# Nanobody swaps against a dienelactone hydrolase domain-containing protein

The target is a bacterial dienelactone hydrolase domain-containing protein, or possibly one domain of it.

Target sequence: MAAIGFCFGGLCALDLARMGADIKGVVSFHGLLNAPEKNSTKPVLAKVLALHGSDDPMASDKQLKDFCQEMTDLQVDWQLHSYGNTVHAFTNPVANNPDFGTVYNAVADKRSWQSMKAFLEEIFT

The binder is a 115-residue nanobody, starting from: QVQLQESGGGLVQPGGSLRLSCAASGSIFSDSKMGWYRQPPGKQREWVATIYKRGLPYYADSVKGRFAISRDNAKNTVYLQMNDLKPEDTAVYYCNARHFYESSWGQGTQVTVSS

Folding the sequences together gives this model.
Amino acid sequence: MAAIGFCFGGLCALDLARMGADIKGVVSFHGLLNAPEKNSTKPVLAKVLALHGSDDPMASDKQLKDFCQEMTDLQVDWQLHSYGNTVHAFTNPVANNPDFGTVYNAVADKRSWQSMKAFLEEIFT
Amino acid sequence: QVQLQESGGGLVQPGGSLRLSCAASGSIFSDSKMGWYRQPPGKQREWVATIYKRGLPYYADSVKGRFAISRDNAKNTVYLQMNDLKPEDTAVYYCNARHFYESSWGQGTQVTVSS
Repeated sequence: MAAIGFCFGGLCALDLARMGADIKGVVSFHGLLNAPEKNSTKPVLAKVLALHGSDDPMASDKQLKDFCQEMTDLQVDWQLHSYGNTVHAFTNPVANNPDFGTVYNAVADKRSWQSMKAFLEEIFT
Repeated sequence: QVQLQESGGGLVQPGGSLRLSCAASGSIFSDSKMGWYRQPPGKQREWVATIYKRGLPYYADSVKGRFAISRDNAKNTVYLQMNDLKPEDTAVYYCNARHFYESSWGQGTQVTVSS
């Protein structure tokens, strides 16, 4: 079993992993990265794939660095893929609000989908 | 908080160019989404251009190909290069910094395009 989420759903998928859910992996598309104030004491069992827009204004550089450090400290098998020239909601074809920070990016959408497929193939083998 | 000061406005003939500057002070400039907005006479403020923290720019359709937004994080400054200016570009131009839900605005600089 794996969990996949987009935007806020991406944060929910990451939090499932943080809670020690007995699943093979989680995939977060342009999700928030911040950890809950108090983490679970259970080990993280799931493998983690985060698919992130390099210019996403919903995730600060500090939050990004803190996420990578958290995953490492918890000894999680984790990956972060950062797509250049890409902001929030890059998988949503109707996102077209550059003033707000939600813009579709067809190349990043395709590349992130390919990364998710490869990840799912790996964790279910 | 970010404090913003625009400069570089003035009177210019149609077809001319101006470069606006926006100097920022405060701790979060390099992580902020920066933007230019304008308020034409008797109209509401409208979005002109945005530049994200790593330099990815976006433009309103009305200015694409004529305006260029850029940023210099070492100088905490955002620029708007305005080329091929038209009378319709006459407005007060405002710099904006947005970090999450917090938004800061400058005082504005007048651009007048007239024969």

The site on the target comprises loop residues S54 to S60, N85 to V87, P98 to G101 and V103, plus the helical stretch D61 to L64. Numbering is sequential along each chain, not by an antibody scheme. All structures and binding changes here are computed, not measured.

## Round 1: K53Y

Binder K53, in CDR2, forms a salt bridge with target D61 and hydrogen bonds with target D55 and A59. Modelled in complex, K53Y is seemingly a weaker binder. The tyrosine only grazes target D61, and binder D31 loses its contacts too. This acidic patch probably suits a flexible, positive side chain.

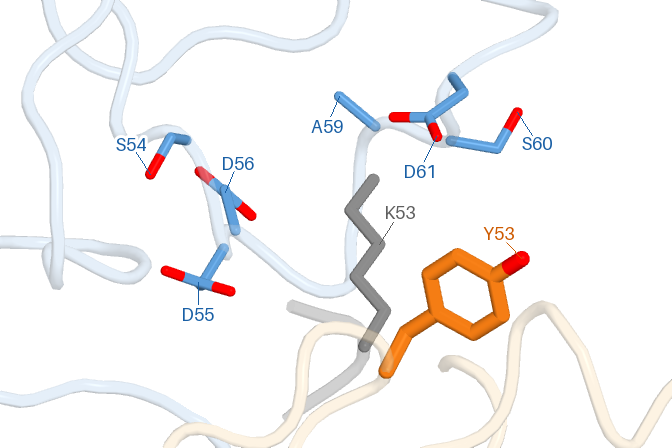
K53Y near target D55, A59 and D61, with the old side chain gray, the new one orange and target residues blue. Here and below, any dashes link polar atoms that lie close in one sampled model; a bond that most other predictions lack is treated as absent in the text.

## Round 2: Y52D

Binder Y52, in CDR2, rests against target D55, P57, V87 and G101 and hydrogen-bonds to the target P98 backbone. The predicted effect on affinity is severely detrimental. No reliable pose emerges. Aspartate likely leaves the ring's space unfilled while bringing negative charge toward target D55.

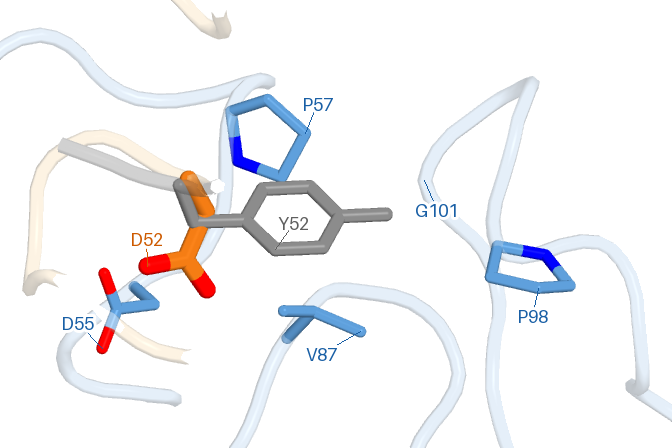
Y52D laid onto the earlier pose, near target D55, P57 and V87.

## Round 3: Y52V+Y58L+R98P

Alongside binder Y52, this round changes CDR2's Y58, which lies against target P98 and V103, and CDR3's R98, which brushes target F100. Predicted binding strength is far lower than for the running best. The complex cannot be placed with confidence. Losing two aromatic rings may matter, but no swap is isolated.

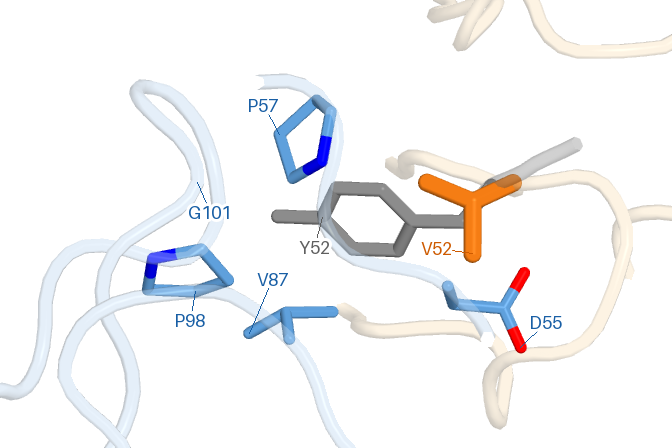
Y52V laid onto the earlier pose, near target P57, V87 and P98.

## Round 4: Y52R

Arginine replaces binder Y52, whose ring sits between target P57, V87 and G101. Against the running best, Y52R is predicted to be much weaker. Its pose is uncertain, suggesting that length and positive charge cannot substitute for the ring.

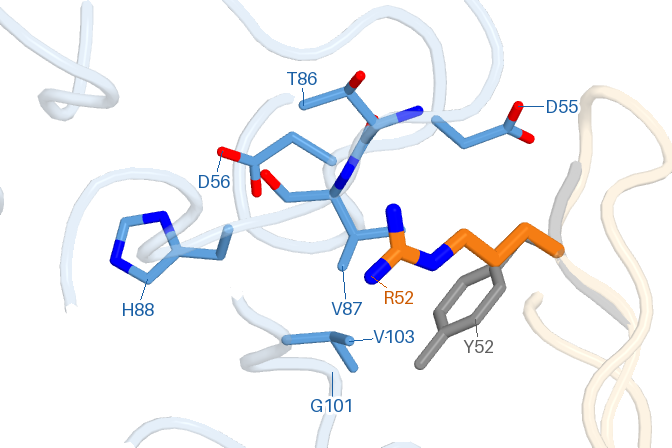
Y52R laid onto the earlier pose, near target D55, V87 and G101.

## Round 5: K33H+T50I+L56D

Binder K33, in CDR1, pairs with target D99. In CDR2, T50 skims target P98 and D99, and L56 leans on target D55 and N85. Together, the swaps reduce predicted affinity.

Binder H33 meets target P57 and binder I50 meets target P98, but binder positions 33 and 37 both release target D99. Binder D56 sits near target D55, so repulsion is one plausible contributor.

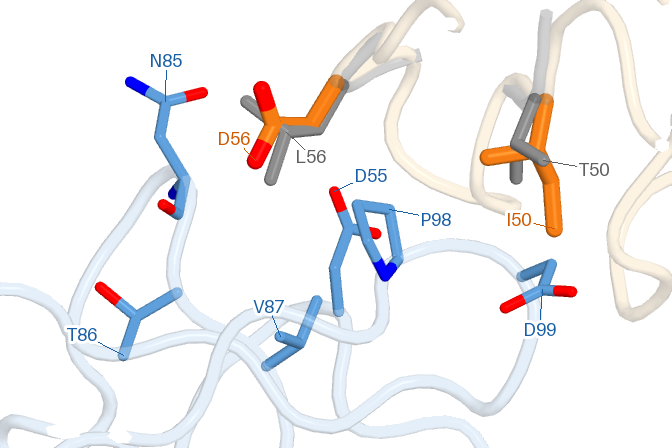
L56D and T50I near target D55, N85, P98 and D99.

## Round 6: Y52L

Leucine takes the place of binder Y52 against target P57 and V87. The modelled variant appears to be a far weaker binder. No dependable pose is found, so hydrophobicity alone seems insufficient here.

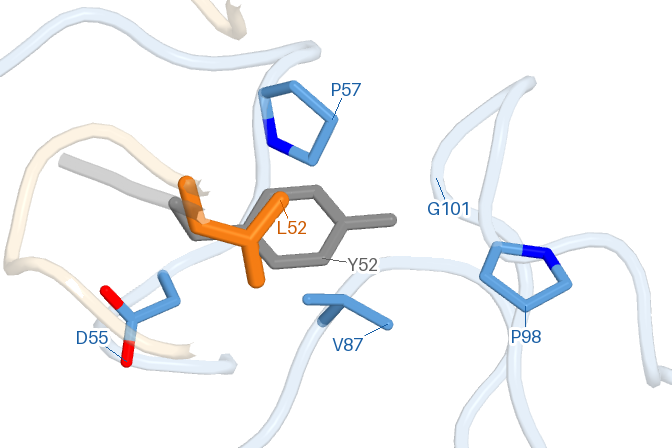
Y52L near target P57, V87 and G101.

## Round 7: G55T

Binder G55, in CDR2, makes only glancing contact with target D55. No appreciable effect on affinity is expected from G55T. Threonine is just as peripheral, which may explain the tolerance. Glycine stays.

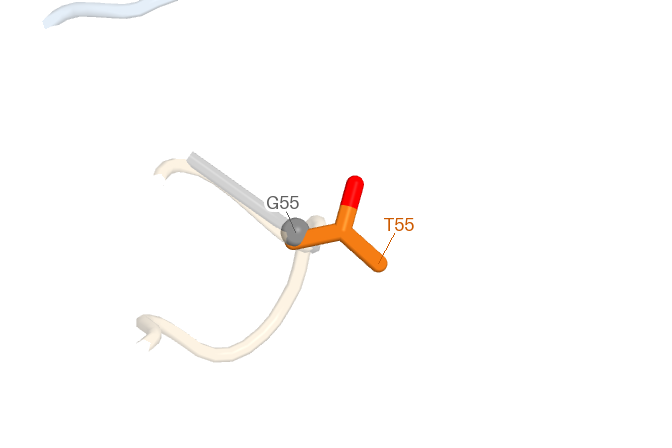
G55T, with no target residue close enough to draw.

## Round 8: K53L

Leucine replaces binder K53, the partner of target D55, A59 and D61. Computed binding strength is lower than for the running best. Leucine merely brushes target D55 and P57, and the salt bridge disappears. As with tyrosine, the likely cost is lysine's charge and hydrogen bonding.

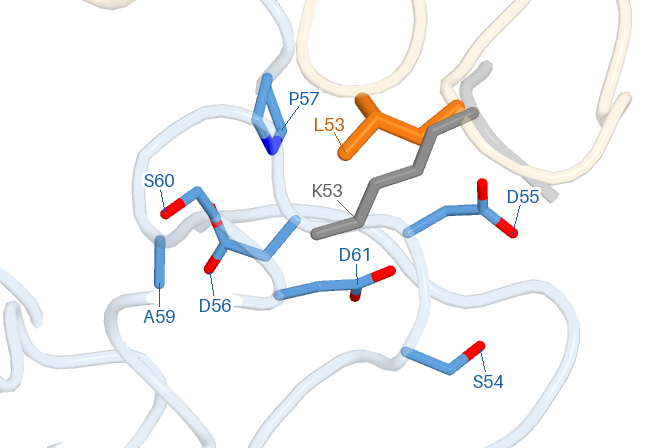
K53L near target D55, P57, A59 and D61.

## Round 9: S32L

Binder S32, in CDR1, has no persistent target contact. Against the running best, still the starting design, S32L is predicted to be stronger and is carried forward.

Leucine has no lasting contact either, but other binder residues change partners. K33 gives up its salt bridge to target D99 and settles against target P57, while binder R98 and Y101 meet target F100. The benefit is probably indirect, through loop positioning.

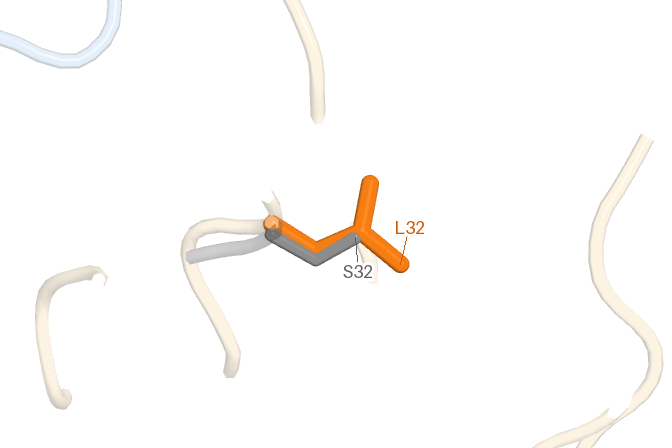
S32L, with no target residue near enough to show.

## Round 10: D31E

Binder D31, in CDR1, touches target S60 and hydrogen-bonds to the backbone of the similarly charged target D61. The swap is essentially neutral for predicted affinity. Glutamate adds packing against target D61 and a bond to the target K62 backbone, perhaps offset by binder R98 leaving target F100. It is not kept.

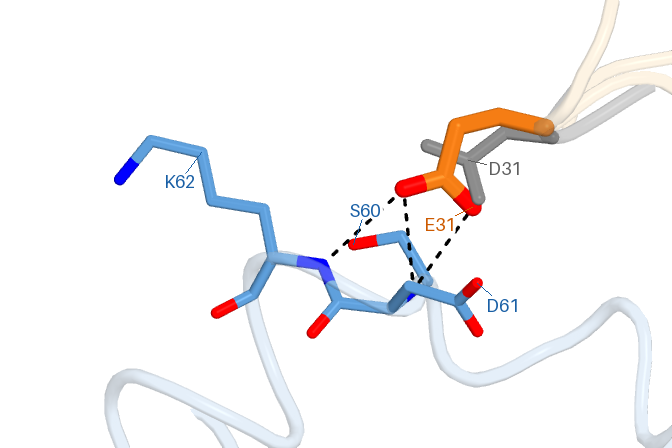
D31E near target S60, D61 and K62.

## Round 11: Y52I

Isoleucine replaces binder Y52, which spans target D55, P57, V87 and G101. In the modelled complex, Y52I is seemingly a much weaker binder. No trustworthy pose results. A branched side chain apparently cannot reproduce the ring's flat surface.

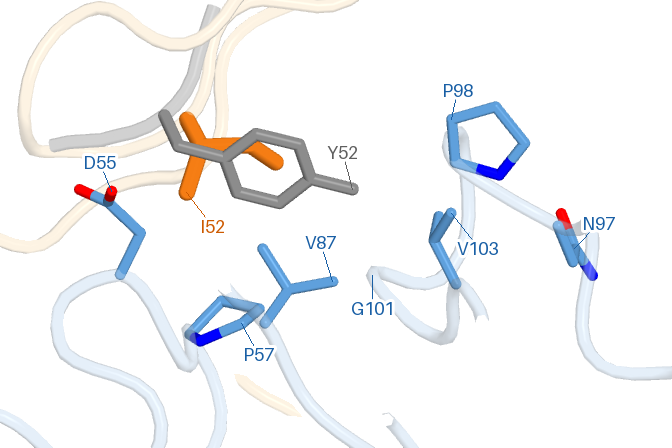
Y52I near target P57, V87, P98 and G101.

## Round 12: Y58N

Binder Y58 covers target P98 and V103. The expected effect of Y58N on affinity is detrimental. Asparagine keeps target P98 but loses V103, and is probably too small and polar for this hydrophobic patch.

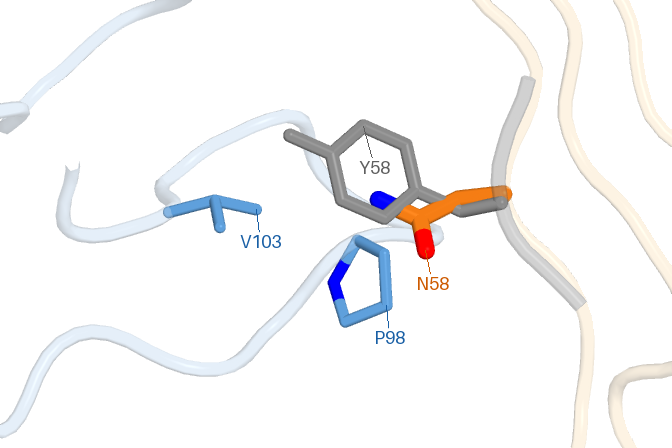
Y58N near target P98 and V103.

## Round 13: R54Y+G55Y+R98F

Binder R54, in CDR2, hydrogen-bonds to target S54 and D55 and pairs with target D61. Binder G55 grazes target D55, while binder R98 now pairs with target D99 and touches target F100. Predicted binding strength falls far below the running best. The pose is unresolved. Removing two salt bridges or crowding the CDR2 turn could be responsible, but the effects cannot be separated.

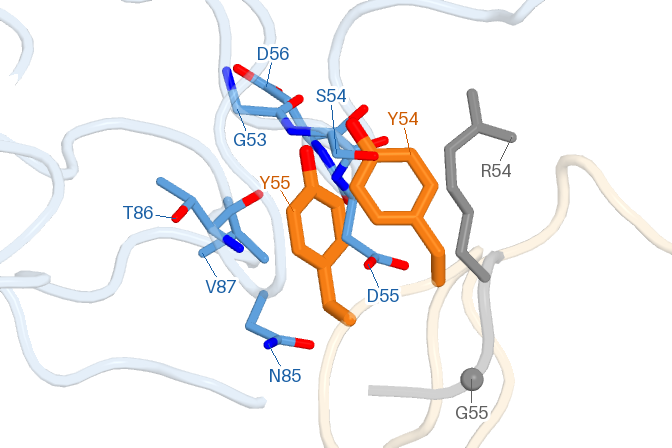
R54Y and G55Y laid onto the earlier pose, near target S54, D55 and N85.

## Round 14: K33T

Binder K33 now touches target P57 and hydrogen-bonds to the target D99 backbone. Against the running best, K33T is computed to be stronger, and it joins S32L.

Threonine hardly reaches target P57, and binder framework residue Y37 loses target D99. However, binder Y52 gains packing against target F100 and a bond to the target G101 backbone, and the binder G55 backbone bonds to target D55. A shorter side chain may let CDR2 seat more closely.

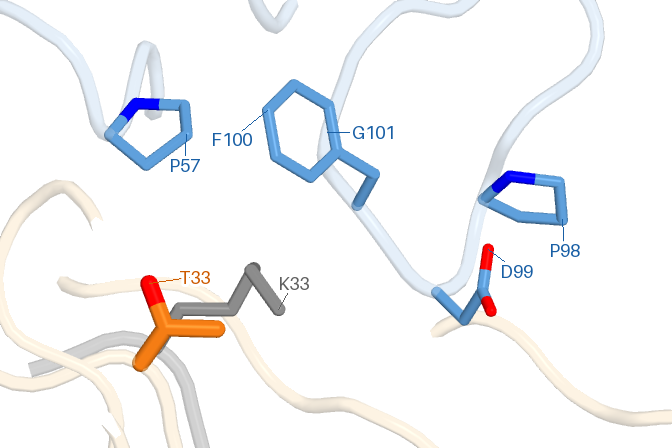
K33T near target P57, D99 and F100.

## Round 15: I28D+D31E+Y58F

Binder I28, in CDR1, has no stable contact, binder D31 meets target S60 and D61, and binder Y58 covers target P98 and V103. The combination enhances predicted affinity, and all three swaps are carried forward.

Binder D28 remains off the interface, E31 reaches the target K62 backbone, and binder F58 adds target V87. Binder K53 also gains packing against target D61. Phenylalanine plausibly suits the nonpolar patch, and D31E alone was neutral earlier, but no single swap can take the credit.

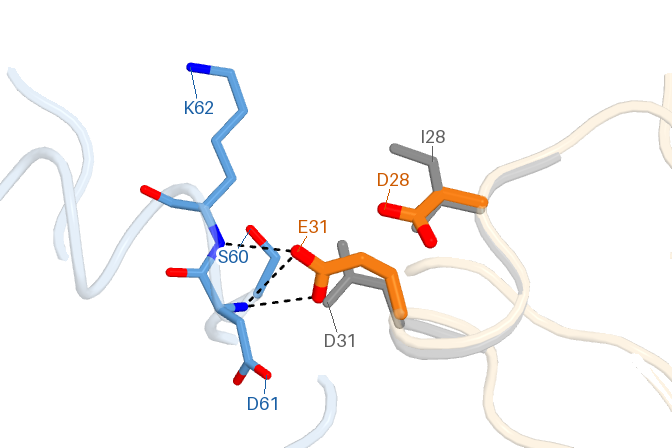
D31E and I28D, with target S60, D61 and K62.

## Round 16: Y101M

Binder Y101, in CDR3, rests on target M58 and F100. Modelled in complex, Y101M seems no different as a binder. Methionine retains only a light touch on target M58, so the contacts do not explain the tie. Tyrosine stays.

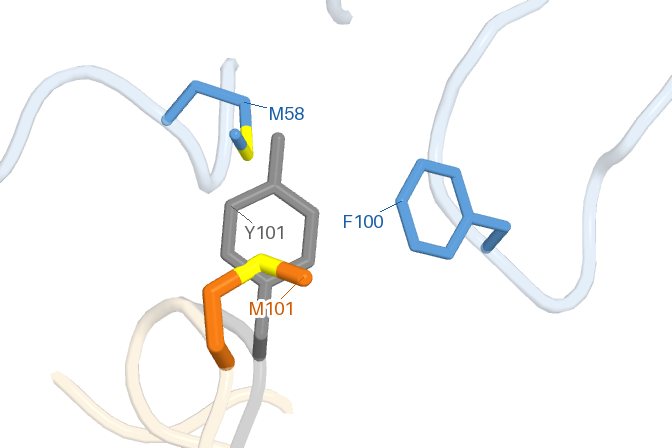
Y101M near target M58 and F100.

## Round 17: Y52F+F100Y+Y101R

Binder Y52 hydrogen-bonds to the backbones of target P98 and G101. In CDR3, binder F100 touches target M58, S60 and Q63, and binder Y101 touches target M58 and F100. The predicted effect on affinity is detrimental.

Binder F52 keeps the ring's packing but loses both bonds, binder Y100 retains only target M58, and binder R101 has no steady partner. Both the missing hydroxyl and reduced CDR3 packing could contribute.

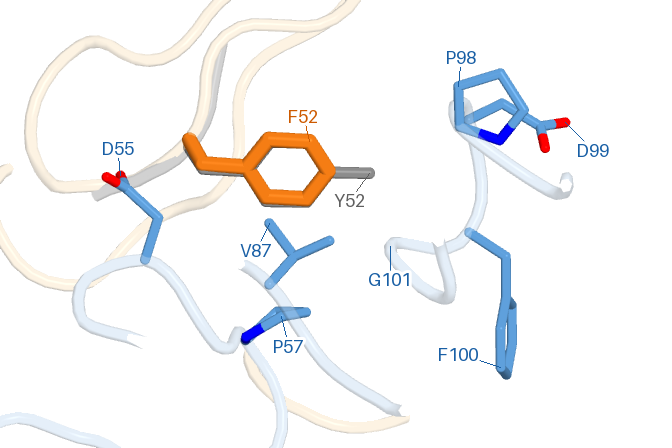
Y52F near target P57, P98 and G101.

## Round 18: E31D+G55K+L56F

Binder E31 contacts target S60 to K62, the binder G55 backbone bonds to target D55, and binder L56 touches target D55 and N85. Modelled binding strength is lower than for the running best.

Binder D31 no longer reaches target K62, binder K55 loses the backbone bond, and binder F56 keeps leucine's partners. Binder F100 also leaves target Q63. These losses may add up, though their shares are unknown.

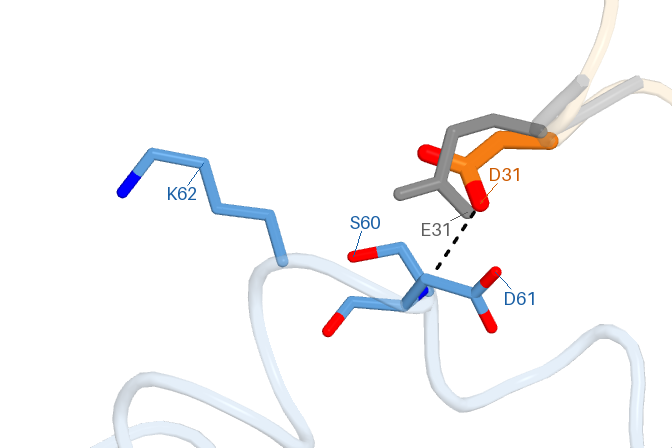
E31D near target S60, D61 and K62.

## Round 19: T50Y

Binder T50 lies at the edge of target P98 and D99. Against the running best, T50Y is predicted to be about equivalent. Tyrosine presses against target D99 and the binder L56 backbone bonds to target D55, yet the added contacts bring no clear gain. Threonine stays.

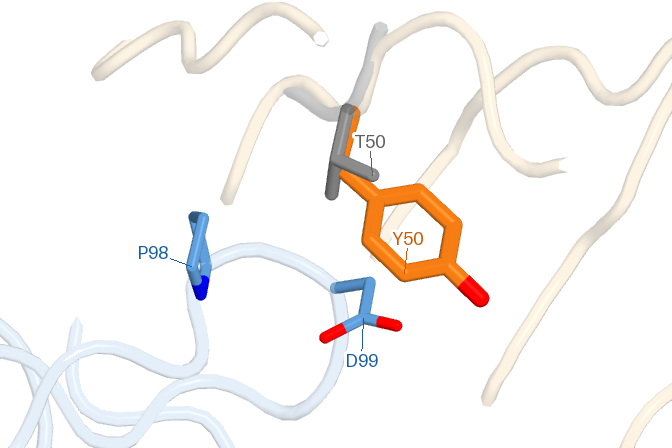
T50Y near target P98 and D99.

## Final design: I28D+D31E+S32L+K33T+Y58F

The overall best comes from round 15. Its interface is confidently modelled, and it is predicted to bind far better than the starting design.

Final sequence: QVQLQESGGGLVQPGGSLRLSCAASGSDFSELTMGWYRQPPGKQREWVATIYKRGLPFYADSVKGRFAISRDNAKNTVYLQMNDLKPEDTAVYYCNARHFYESSWGQGTQVTVSS

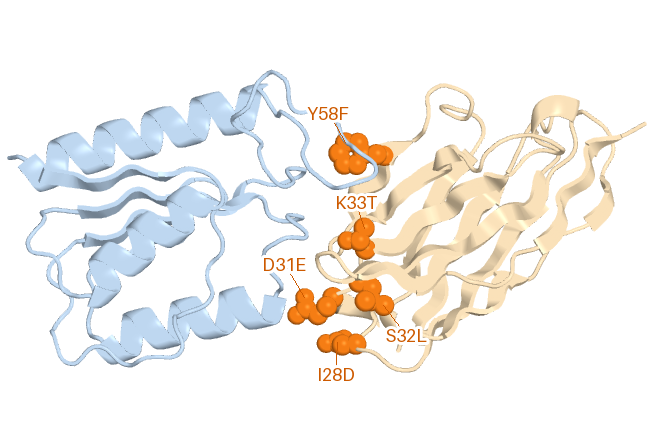
The final complex, with the target pale blue, the binder pale orange and side chains that differ from the start as orange spheres.

## What this target wants

The predictions favor an interface carried by CDR2. Binder position 52 prefers tyrosine, with a ring to fit between the target loops and a hydroxyl to bond with their backbone. Positive side chains at binder 53 and 54 complement target D55 and D61, although only K53 is tested alone. An aromatic ring at binder 58 suits target V87, P98 and V103.

Around that core, the predictions favor leucine at binder 32 and threonine at 33, both apparently acting indirectly. Binder E31 and F100 extend the interface toward the target helix, while binder 101 accepts tyrosine or methionine.

They argue against aliphatic or charged residues at binder 52, uncharged hydrophobic ones at 53 and a small polar one at 58. With less certainty, because the evidence comes from combined swaps, they also discourage an acid at binder 56 and removal of the arginines at 54 and 98.